The target was a chorismate mutase from Burkholderiales, an enzyme that converts chorismate to prephenate in aromatic amino acid synthesis. The binding site spanned helical surfaces and neighbouring loop residues, mixing charged and hydrophobic side chains.

Target sequence: MSTIPKAQHCTTMAEVRQHIDALDECIVALVAERSDYMTQAARIKQRADQIVDLERVEFIVARVKAQAARLGAPPEILEATYRAMIDASIVYEQRTFDKIHAAQNQAGVSA

The starting design, an 84-residue minibinder: SAEELFRELRKFFRQVLGRRSPALQEVVASVVRYFLAEMARGEFSPKERKEFIKLAKKQVRLFFRQVNAPEMERAVLEEVEAAE

The two are predicted to dock like this:
């Protein structure tokens, strides 16, 4: 059984903001790591139209909402956050895919 | 084949129209360029080419109007028409 740390009790907004700022540093690091897997997905996929996958998006969102509920967090925060992050990630993956495949097409023309 | 490319274009647009996300505008533009390049490489009859362009125009209009992006709609439609 996992133990999830609870937020510290705060009596000032300065304390609240300090804790949020520290959490945001962790969130940035995790999202950065997640974006590297988008880079790898762009390398692995063969067709530009494979990048948008609605079924996968809905699976991810459902999973994170369920996890938020288990942690006692508002699922609506996770849903809104993940849908925005996934859309931005799809844009990033597409841009990366286009760069990779443009470079491969140019490298393949050697004659 | 032409039939495969028609199917994949319909599938792609079904997804992005269902998502209704303005954030995907650039993605739609990029994927449309991909489909036009594949049509140009493929063995499409003149009739199939015209039908593919007609379908692409319809889907582009639906998406960009759904997300209220008339400038991007115009830009992408011009690219589709130029491939005609």
């Amino acid at each position: 059984m996992s133990t999830i740390p609870k937020a510290q009790h705060c009596t000032t907004m300065a304390e609240v903001r300090q804790h949020i700022d520290a959490l945001d540093e962790c969130i940035v690091a995790l999202v950065a790591e997640r974006s590297d897997y988008m880079t790898q997905a762009a390398r692995i996929k063969q067709r530009a139209d494979q990048i948008v996958d609605l079924e996968r998006v809905e699976f991810i969102v459902a999973r994170v909402k369920a996890q938020a509920a288990r942690l006692g967090a508002p699922p609506e925060i996770l849903e809104a956050t993940y849908r925005a992050m996934i859309d931005a990630s799809i844009v990033y993956e597409q841009r990366t895919f286009d760069k990779i495949h443009a470079a491969q097409n140019q490298a393949g023309v050697s004659a | 084949s032409a039939e495969e490319l028609f199917r994949e274009l319909r599938k792609f647009f079904r997804q992005v129209l269902g998502r209704r996300s303005p954030a995907l505008q650039e993605v739609v533009a990029s994927v449309v360029r991909y489909f036009l390049a594949e049509m140009a490489r493929g063995e499409f009859s003149p009739k199939e080419r015209k039908e593919f362009i007609k379908l692409a125009k319809k889907q582009v209009r639906l998406f960009f109007r759904q997300v209220n992006a008339p400038e991007m709609e115009r830009a992408v439609l011009e690219e589709v028409e130029a491939a005609e």

Every structure and outcome here was computed from predicted complexes, and none was measured. Each trial altered the parent sequence, meaning the best design up to that point, and was compared with it.

Trial 1 made the change Ser21Asn in a binder loop. The starting design could not be placed reliably on the target, so Ser21 had no assignable partners. The variant was predicted to bind more loosely and was dropped. Its placement was also uncertain, leaving no contacts to explain the result.

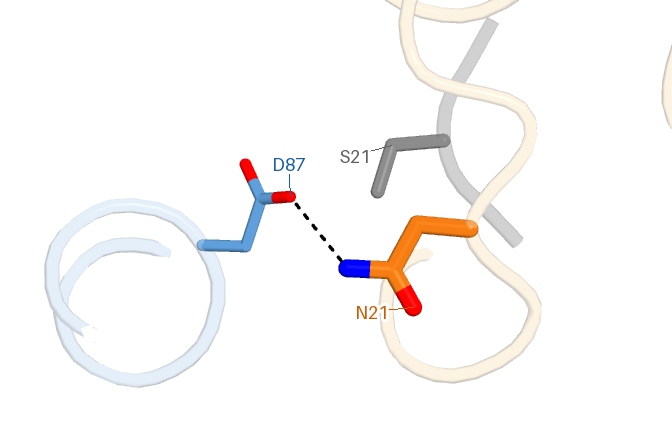
Ser21Asn is shown with target Asp87, with the old side chain in gray, the new one in orange and the target residue in blue. Throughout, dashed lines are the polar contacts of just the one model drawn; a bond that most other predictions lack is treated as absent in the text.

Trial 2 made Arg19Met in the binder's first helix, where the arginine likewise had no dependable contacts. Of the two designs, the variant was by far the better predicted binder, and it became the parent sequence. The complex now had a defined arrangement, with Met19 against target Leu54 and Val57. A flexible, nonpolar side chain probably suited that hydrophobic patch better than a charged one.

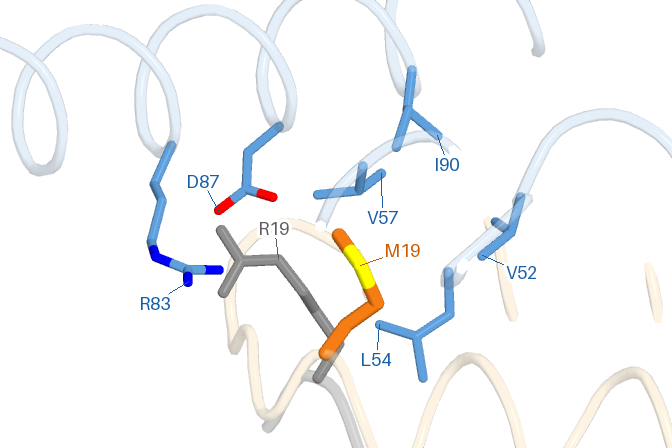
Arg19Met is shown with target Val52, Leu54, Val57 and Ile90.

Trial 3 combined Val31Gln/Glu78Lys. Val31, in the binder's second helix, rested on target Ala48 and Asp49, while Glu78, in its fourth, had no consistent partner. Introduced into the parent sequence, the pair produced a large loss in predicted binding and was discarded. Gln31 stayed against target Ala48 and hydrogen-bonded to its backbone and to Gln94, and Lys78 made no lasting contact. Binder Phe12 and Phe35 slipped off target Asp49, and binder Tyr34 off target Arg47, which may have outweighed the new bonds.

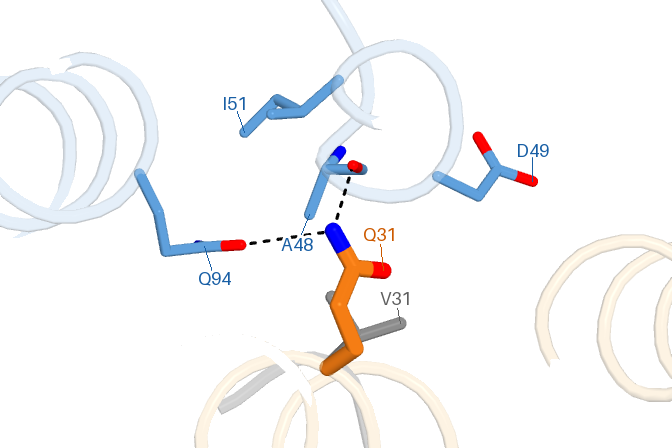
Val31Gln is shown with target Ala48, Asp49, Ile51 and Gln94.

Trial 4 made Val31Gln alone, again replacing the valine beside target Ala48 and Asp49. Against the parent sequence, computed binding was worse, and the variant was set aside. Gln31 formed the same hydrogen bonds, and binder Phe12 and Tyr34 lost the same contacts, a plausible cost in this background. The milder decline suggested that Glu78Lys had added to the previous loss, though no direct contact explained how.

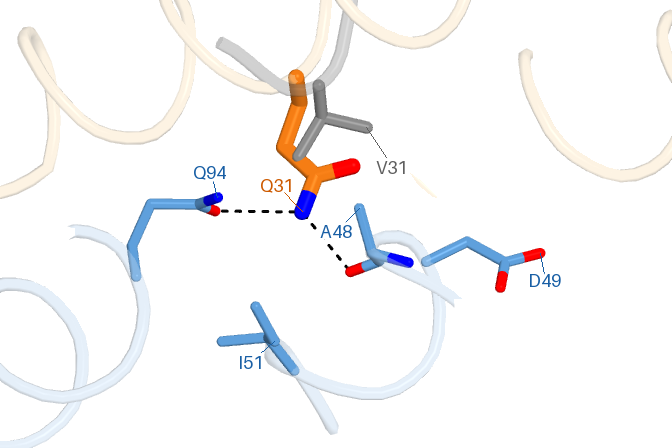
The single change Val31Gln appears beside target Ala48, Asp49 and Gln94.

Trial 5 made Gly18Gln in the first helix, where the glycine only grazed target Leu54. Predicted engagement with the target was roughly preserved, and the parent sequence stayed. Gln18 leaned on Leu54, but binder Met19 lost target Val57 and binder Ala23 lost target Asp87, so the effects may have cancelled.

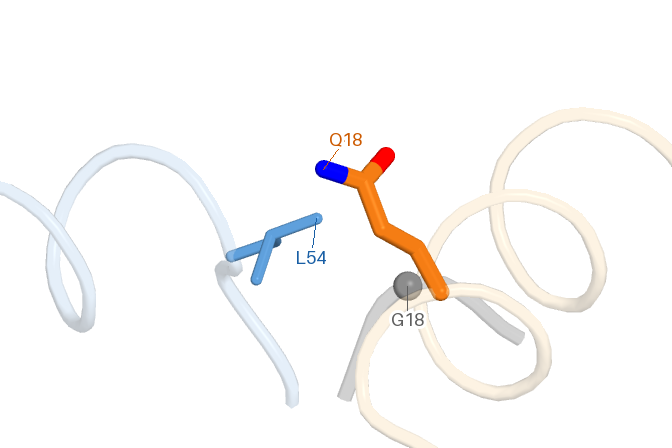
Gly18Gln is shown with target Leu54.

Trial 6 combined Glu8Arg/Val31Gln. Glu8, in the first helix, formed a salt bridge with target Arg47 but also lay near the negative Asp49, while Val31 touched target Ala48 and Asp49. The variant was predicted to bind more tightly, and both changes were carried forward. Arg8 lay against target Arg47 and Asp49, forming a salt bridge with the aspartate despite the nearby positive charge. Gln31 hydrogen-bonded to target Gln94 and the backbones of Ala48 and Asp49. Because Val31Gln alone had hurt, the gain probably came from Arg8, by itself or in cooperation with Gln31.

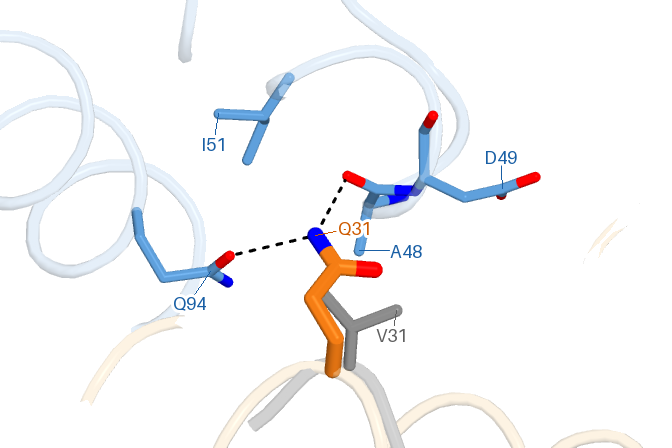
Val31Gln, one of the two changes, is shown with target Ala48, Asp49 and Gln94.

Trial 7 made Gly18Arg, at the glycine that just brushed target Leu54. Between parent sequence and variant, the better predicted binder was the variant, which became the new parent sequence. Arg18 lay against Leu54. Elsewhere, binder Leu24 reached target Asp87 and binder Tyr34 gained a hydrogen bond to target Asp49, whose backbone bond with binder Gln31 disappeared. Glutamine had also reached Leu54 without benefit, so arginine's greater size or these adjustments may have mattered.

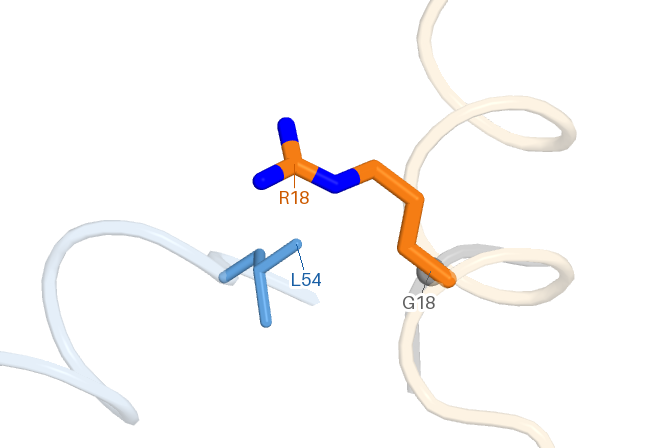
Gly18Arg is shown beside target Leu54.

Trial 8 made Gln15Tyr in the first helix. Gln15 nestled against target Val52 and Leu54 and hydrogen-bonded to the backbone of each. The change brought a large loss in predicted binding and was dropped. Tyr15 touched more of the target, adding Val57, Ile90 and a hydrogen bond to Asp87, but gave up both backbone bonds. Binder Arg18 and Met19 also lost target Leu54, and binder Leu24 lost target Ile90. The ring apparently sacrificed a precise polar fit and displaced its neighbours.

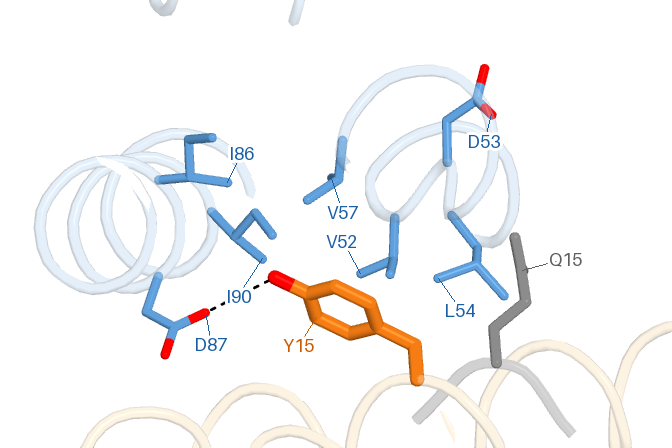
Gln15Tyr is shown with target Val52, Leu54, Val57, Asp87 and Ile90.

Trial 9 made Gln31Asn, shortening the amide that bonded to target Gln94 and the Ala48 backbone. Computed binding was about equivalent to that of the parent sequence, which was retained. Asn31 kept the Gln94 bond and moved its backbone bond to target Asp49, suggesting that either amide could bridge this part of the site.

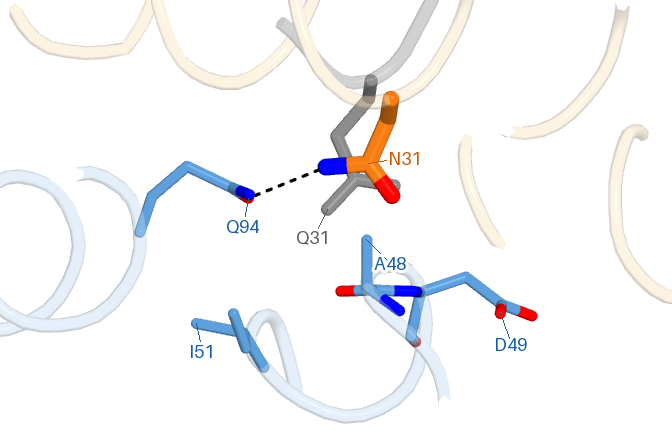
Gln31Asn is shown with target Ala48, Asp49, Ile51 and Gln94.

Trial 10 combined Gln15Arg/Gln31Asp, replacing the glutamines that bonded to the target backbone at Val52 and Leu54, and at Ala48, respectively. Predicted engagement was severely impaired, and neither change was kept. Arg15 gained salt bridges to target Asp53 and Glu55 but lost the Leu54 backbone bond. Asp31 bonded to the backbone of target Asp49 and lost Gln94. Either missing bond could have contributed, as could placing an acid near Asp49, and the two changes were not separated.

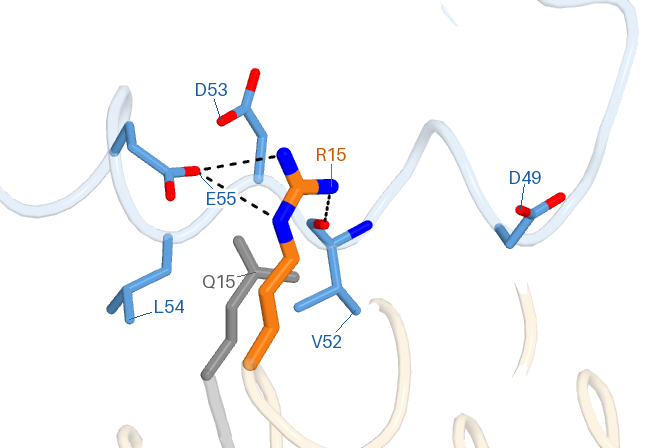
Gln15Arg is shown with target Val52, Asp53, Leu54 and Glu55.

Trial 11 made Phe35Leu in the second helix, where the ring rested on target Asp49. The variant was predicted to be a looser binder and was discarded. Leu35 had no persistent target contact, and binder Tyr34 traded its hold on Asp49 for a bond to the target's Ala48 backbone. The larger ring probably both reached the target and helped position its neighbour.

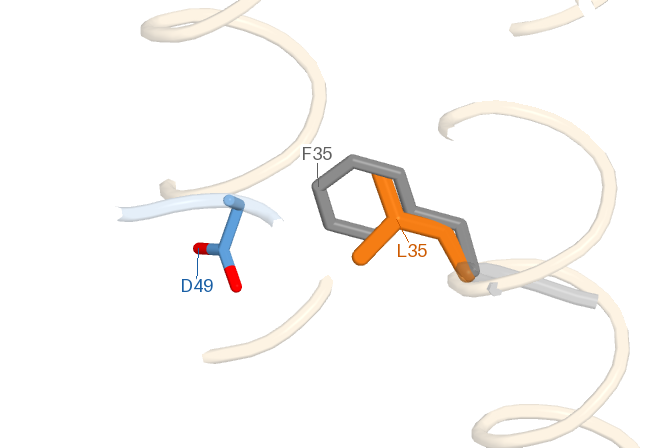
Phe35Leu is shown with target Asp49.

Trial 12 combined Gln31Asn/Glu38Asp in the second helix. Gln31 linked target Ala48 and Gln94, whereas Glu38 had no regular partner. Neither the variant nor the parent sequence emerged as the better predicted binder, so the parent sequence stayed. Asn31 bonded as in trial 9 and Asp38 remained unengaged, so shortening this acid seemed to matter little.

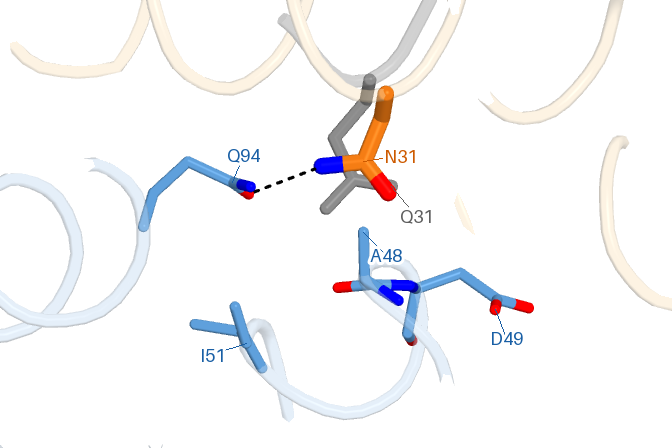
Gln31Asn, one of the paired changes, appears with target Ala48, Asp49 and Gln94.

Trial 13 made Met19Trp, enlarging a side chain that sat against target Leu54. Placed in the parent sequence, tryptophan caused a loss in predicted binding and was not kept. It touched target Val52, Leu54, Val57, Ile86 and Ile90 and hydrogen-bonded to Asp87, which exchanged its contact with binder Leu24 for one with binder Ala23. These broader contacts did not explain the decline, though the rigid ring may have fitted awkwardly.

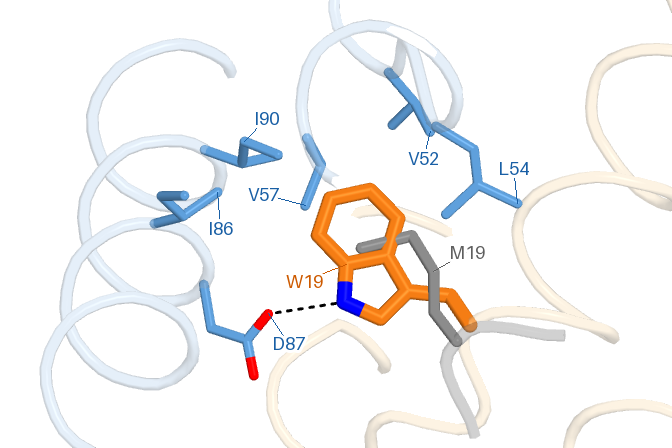
Met19Trp is shown among target Val52, Leu54, Val57, Ile86, Asp87 and Ile90.

Trial 14 made Met19Asn, putting a short polar residue in place of the same methionine on target Leu54. Computed binding was far worse than for the parent sequence, so methionine stayed. Asn19 left Leu54 and only skimmed target Asp87, while binder Tyr34 lost its hold on target Asp49. Taken with arginine and tryptophan, this suggested a need for a flexible hydrophobic side chain of moderate size.

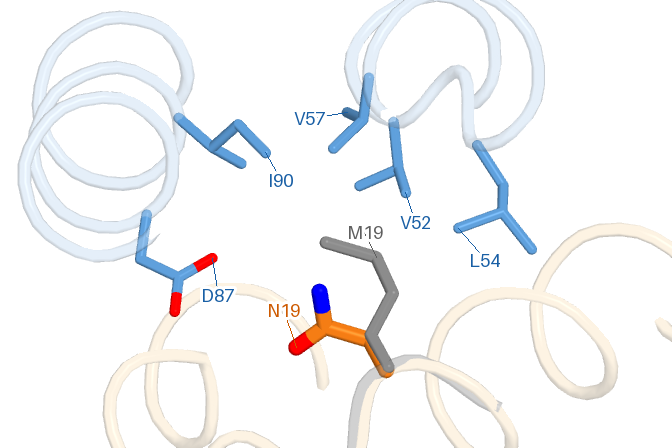
Met19Asn is shown with target Leu54, Val57 and Asp87.

Trial 15 made Val16Trp in the first helix, where the valine met target Val52. Engagement was predicted to be greatly impaired, and the change was dropped. Trp16 still touched Val52, but binder Phe12 lost contact with that residue and binder Gln15 lost its bond to the Val52 backbone. The added bulk probably crowded both neighbours away.

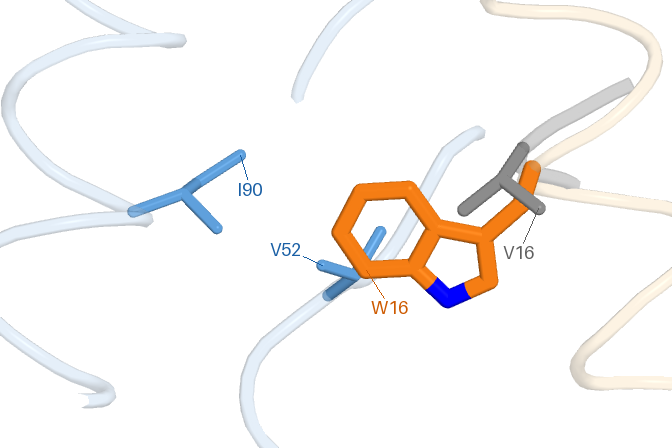
Val16Trp is shown with target Val52 and Ile90.

Trial 16 made Arg18Trp, replacing the arginine lying on target Leu54. Predicted binding was on par with the parent sequence, which stayed in place. Trp18 kept the Leu54 contact, suggesting that a large side chain mattered more here than a positive charge.

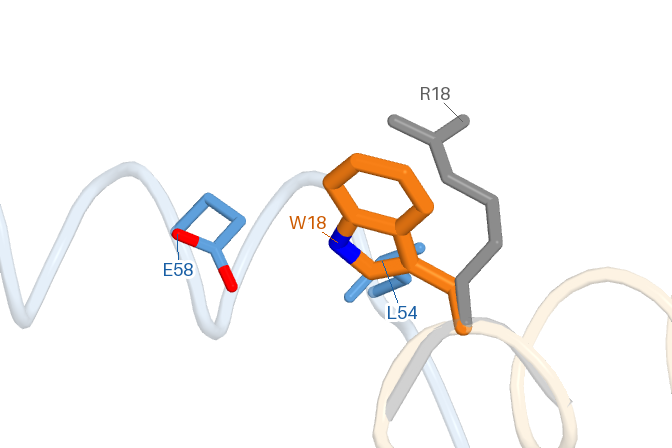
Arg18Trp is shown with target Leu54 and Glu58.

Trial 17 combined Ser21Trp/Leu24Asn in the loop between the binder's first two helices. Ser21 hydrogen-bonded to target Asp87, and Leu24 rested on target Asp87 and Ile90. Of the two designs, the parent sequence was much the better predicted binder and was retained. Trp21 scarcely reached target Arg83, and Asn24 shifted to target Val91. Losing the loop's grip on Asp87 and Ile90 was the likely cause, though neither change could be singled out.

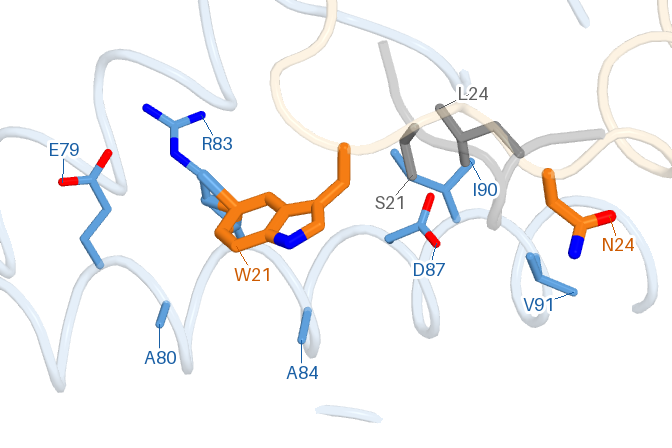
Ser21Trp/Leu24Asn is shown with target Arg83, Asp87, Ile90 and Val91.

Trial 18 combined Gln15Tyr/Leu24Asn, replacing the glutamine bonded to target Val52 and Leu54 and the leucine on target Asp87 and Ile90. Together they produced a large loss in predicted binding and were discarded. The variant could not be positioned reliably, so its contacts were unknown. Gln15Tyr had already been very costly alone, and altering the loop may have removed a second support.

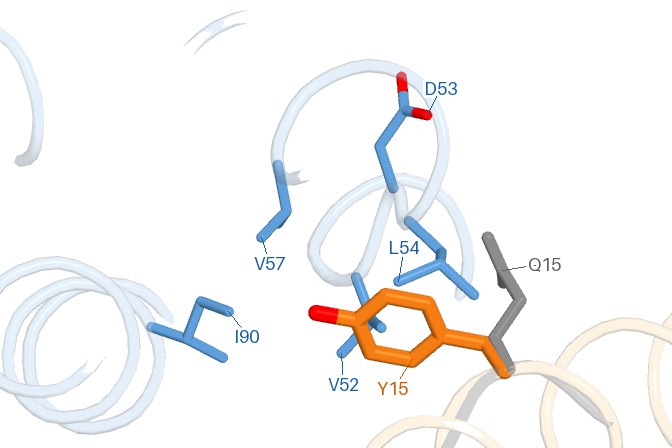
Gln15Tyr is shown near target Val52, Leu54, Val57 and Ile90, with the variant overlaid on the parent sequence's pose.

Trial 19 made Arg8Asp, reversing the charge of a residue that formed a salt bridge with target Asp49 and lay near target Arg47. Relative to the parent sequence, computed binding was worse, and arginine stayed. Asp8 set a negative charge near Asp49, while binder Tyr34 lost its Arg47 contact and its Asp49 hydrogen bond. Attraction had probably given way to repulsion, in line with the earlier comparison of glutamate and arginine.

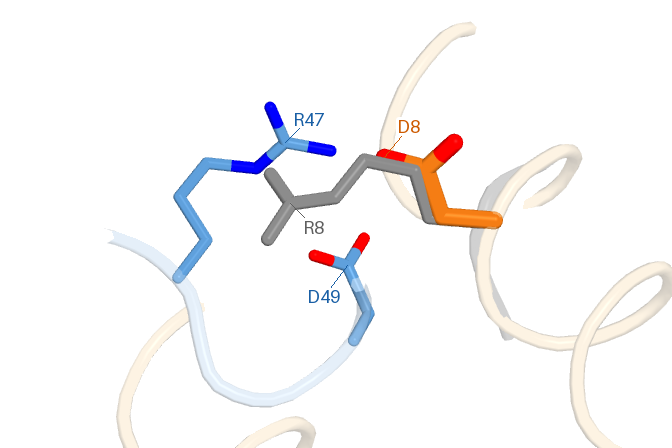
Arg8Asp is shown with target Arg47 and Asp49.

The best design overall came from trial 7 and carried Glu8Arg/Gly18Arg/Arg19Met/Val31Gln. It was predicted to bind far better than the starting design, with a confidently modelled interface.

Its sequence: SAEELFRRLRKFFRQVLRMRSPALQEVVASQVRYFLAEMARGEFSPKERKEFIKLAKKQVRLFFRQVNAPEMERAVLEEVEAAE

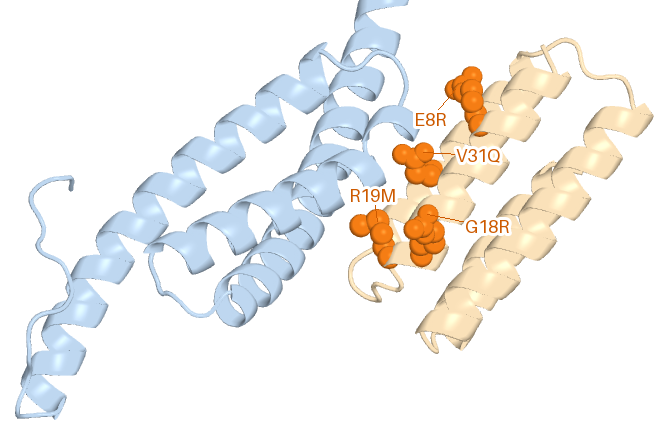
The whole final complex is shown with the target in pale blue, the binder in pale orange and the side chains that differ from the start as orange spheres.

The predictions favored a first helix fitted closely to target Val52 and Leu54. On the binder, that meant Gln15 for two backbone hydrogen bonds, a compact Val16 beside Phe12, a large residue such as arginine or tryptophan at position 18, and especially the flexible, hydrophobic Met19. Around target Asp49, they favored a positive charge at binder position 8 and an aromatic ring at 35, next to Tyr34. Glutamine and asparagine served about equally at binder position 31, although neither was shown to beat valine on its own.

The binder's loop held target Asp87 and Ile90 through a small hydrogen-bonding Ser21 and a hydrophobic Leu24. Binder Glu26, Val27 and Ser30, which were never varied, completed the interface along the target helix bearing Gln94, Arg95 and Asp98. The predictions disfavored acids at binder position 8, bulky rings at 15, 16 or 19, polar or charged residues at 19, and replacing both loop contacts together. Extra contacts generally did not pay when they cost a backbone hydrogen bond or displaced a well-seated neighbour.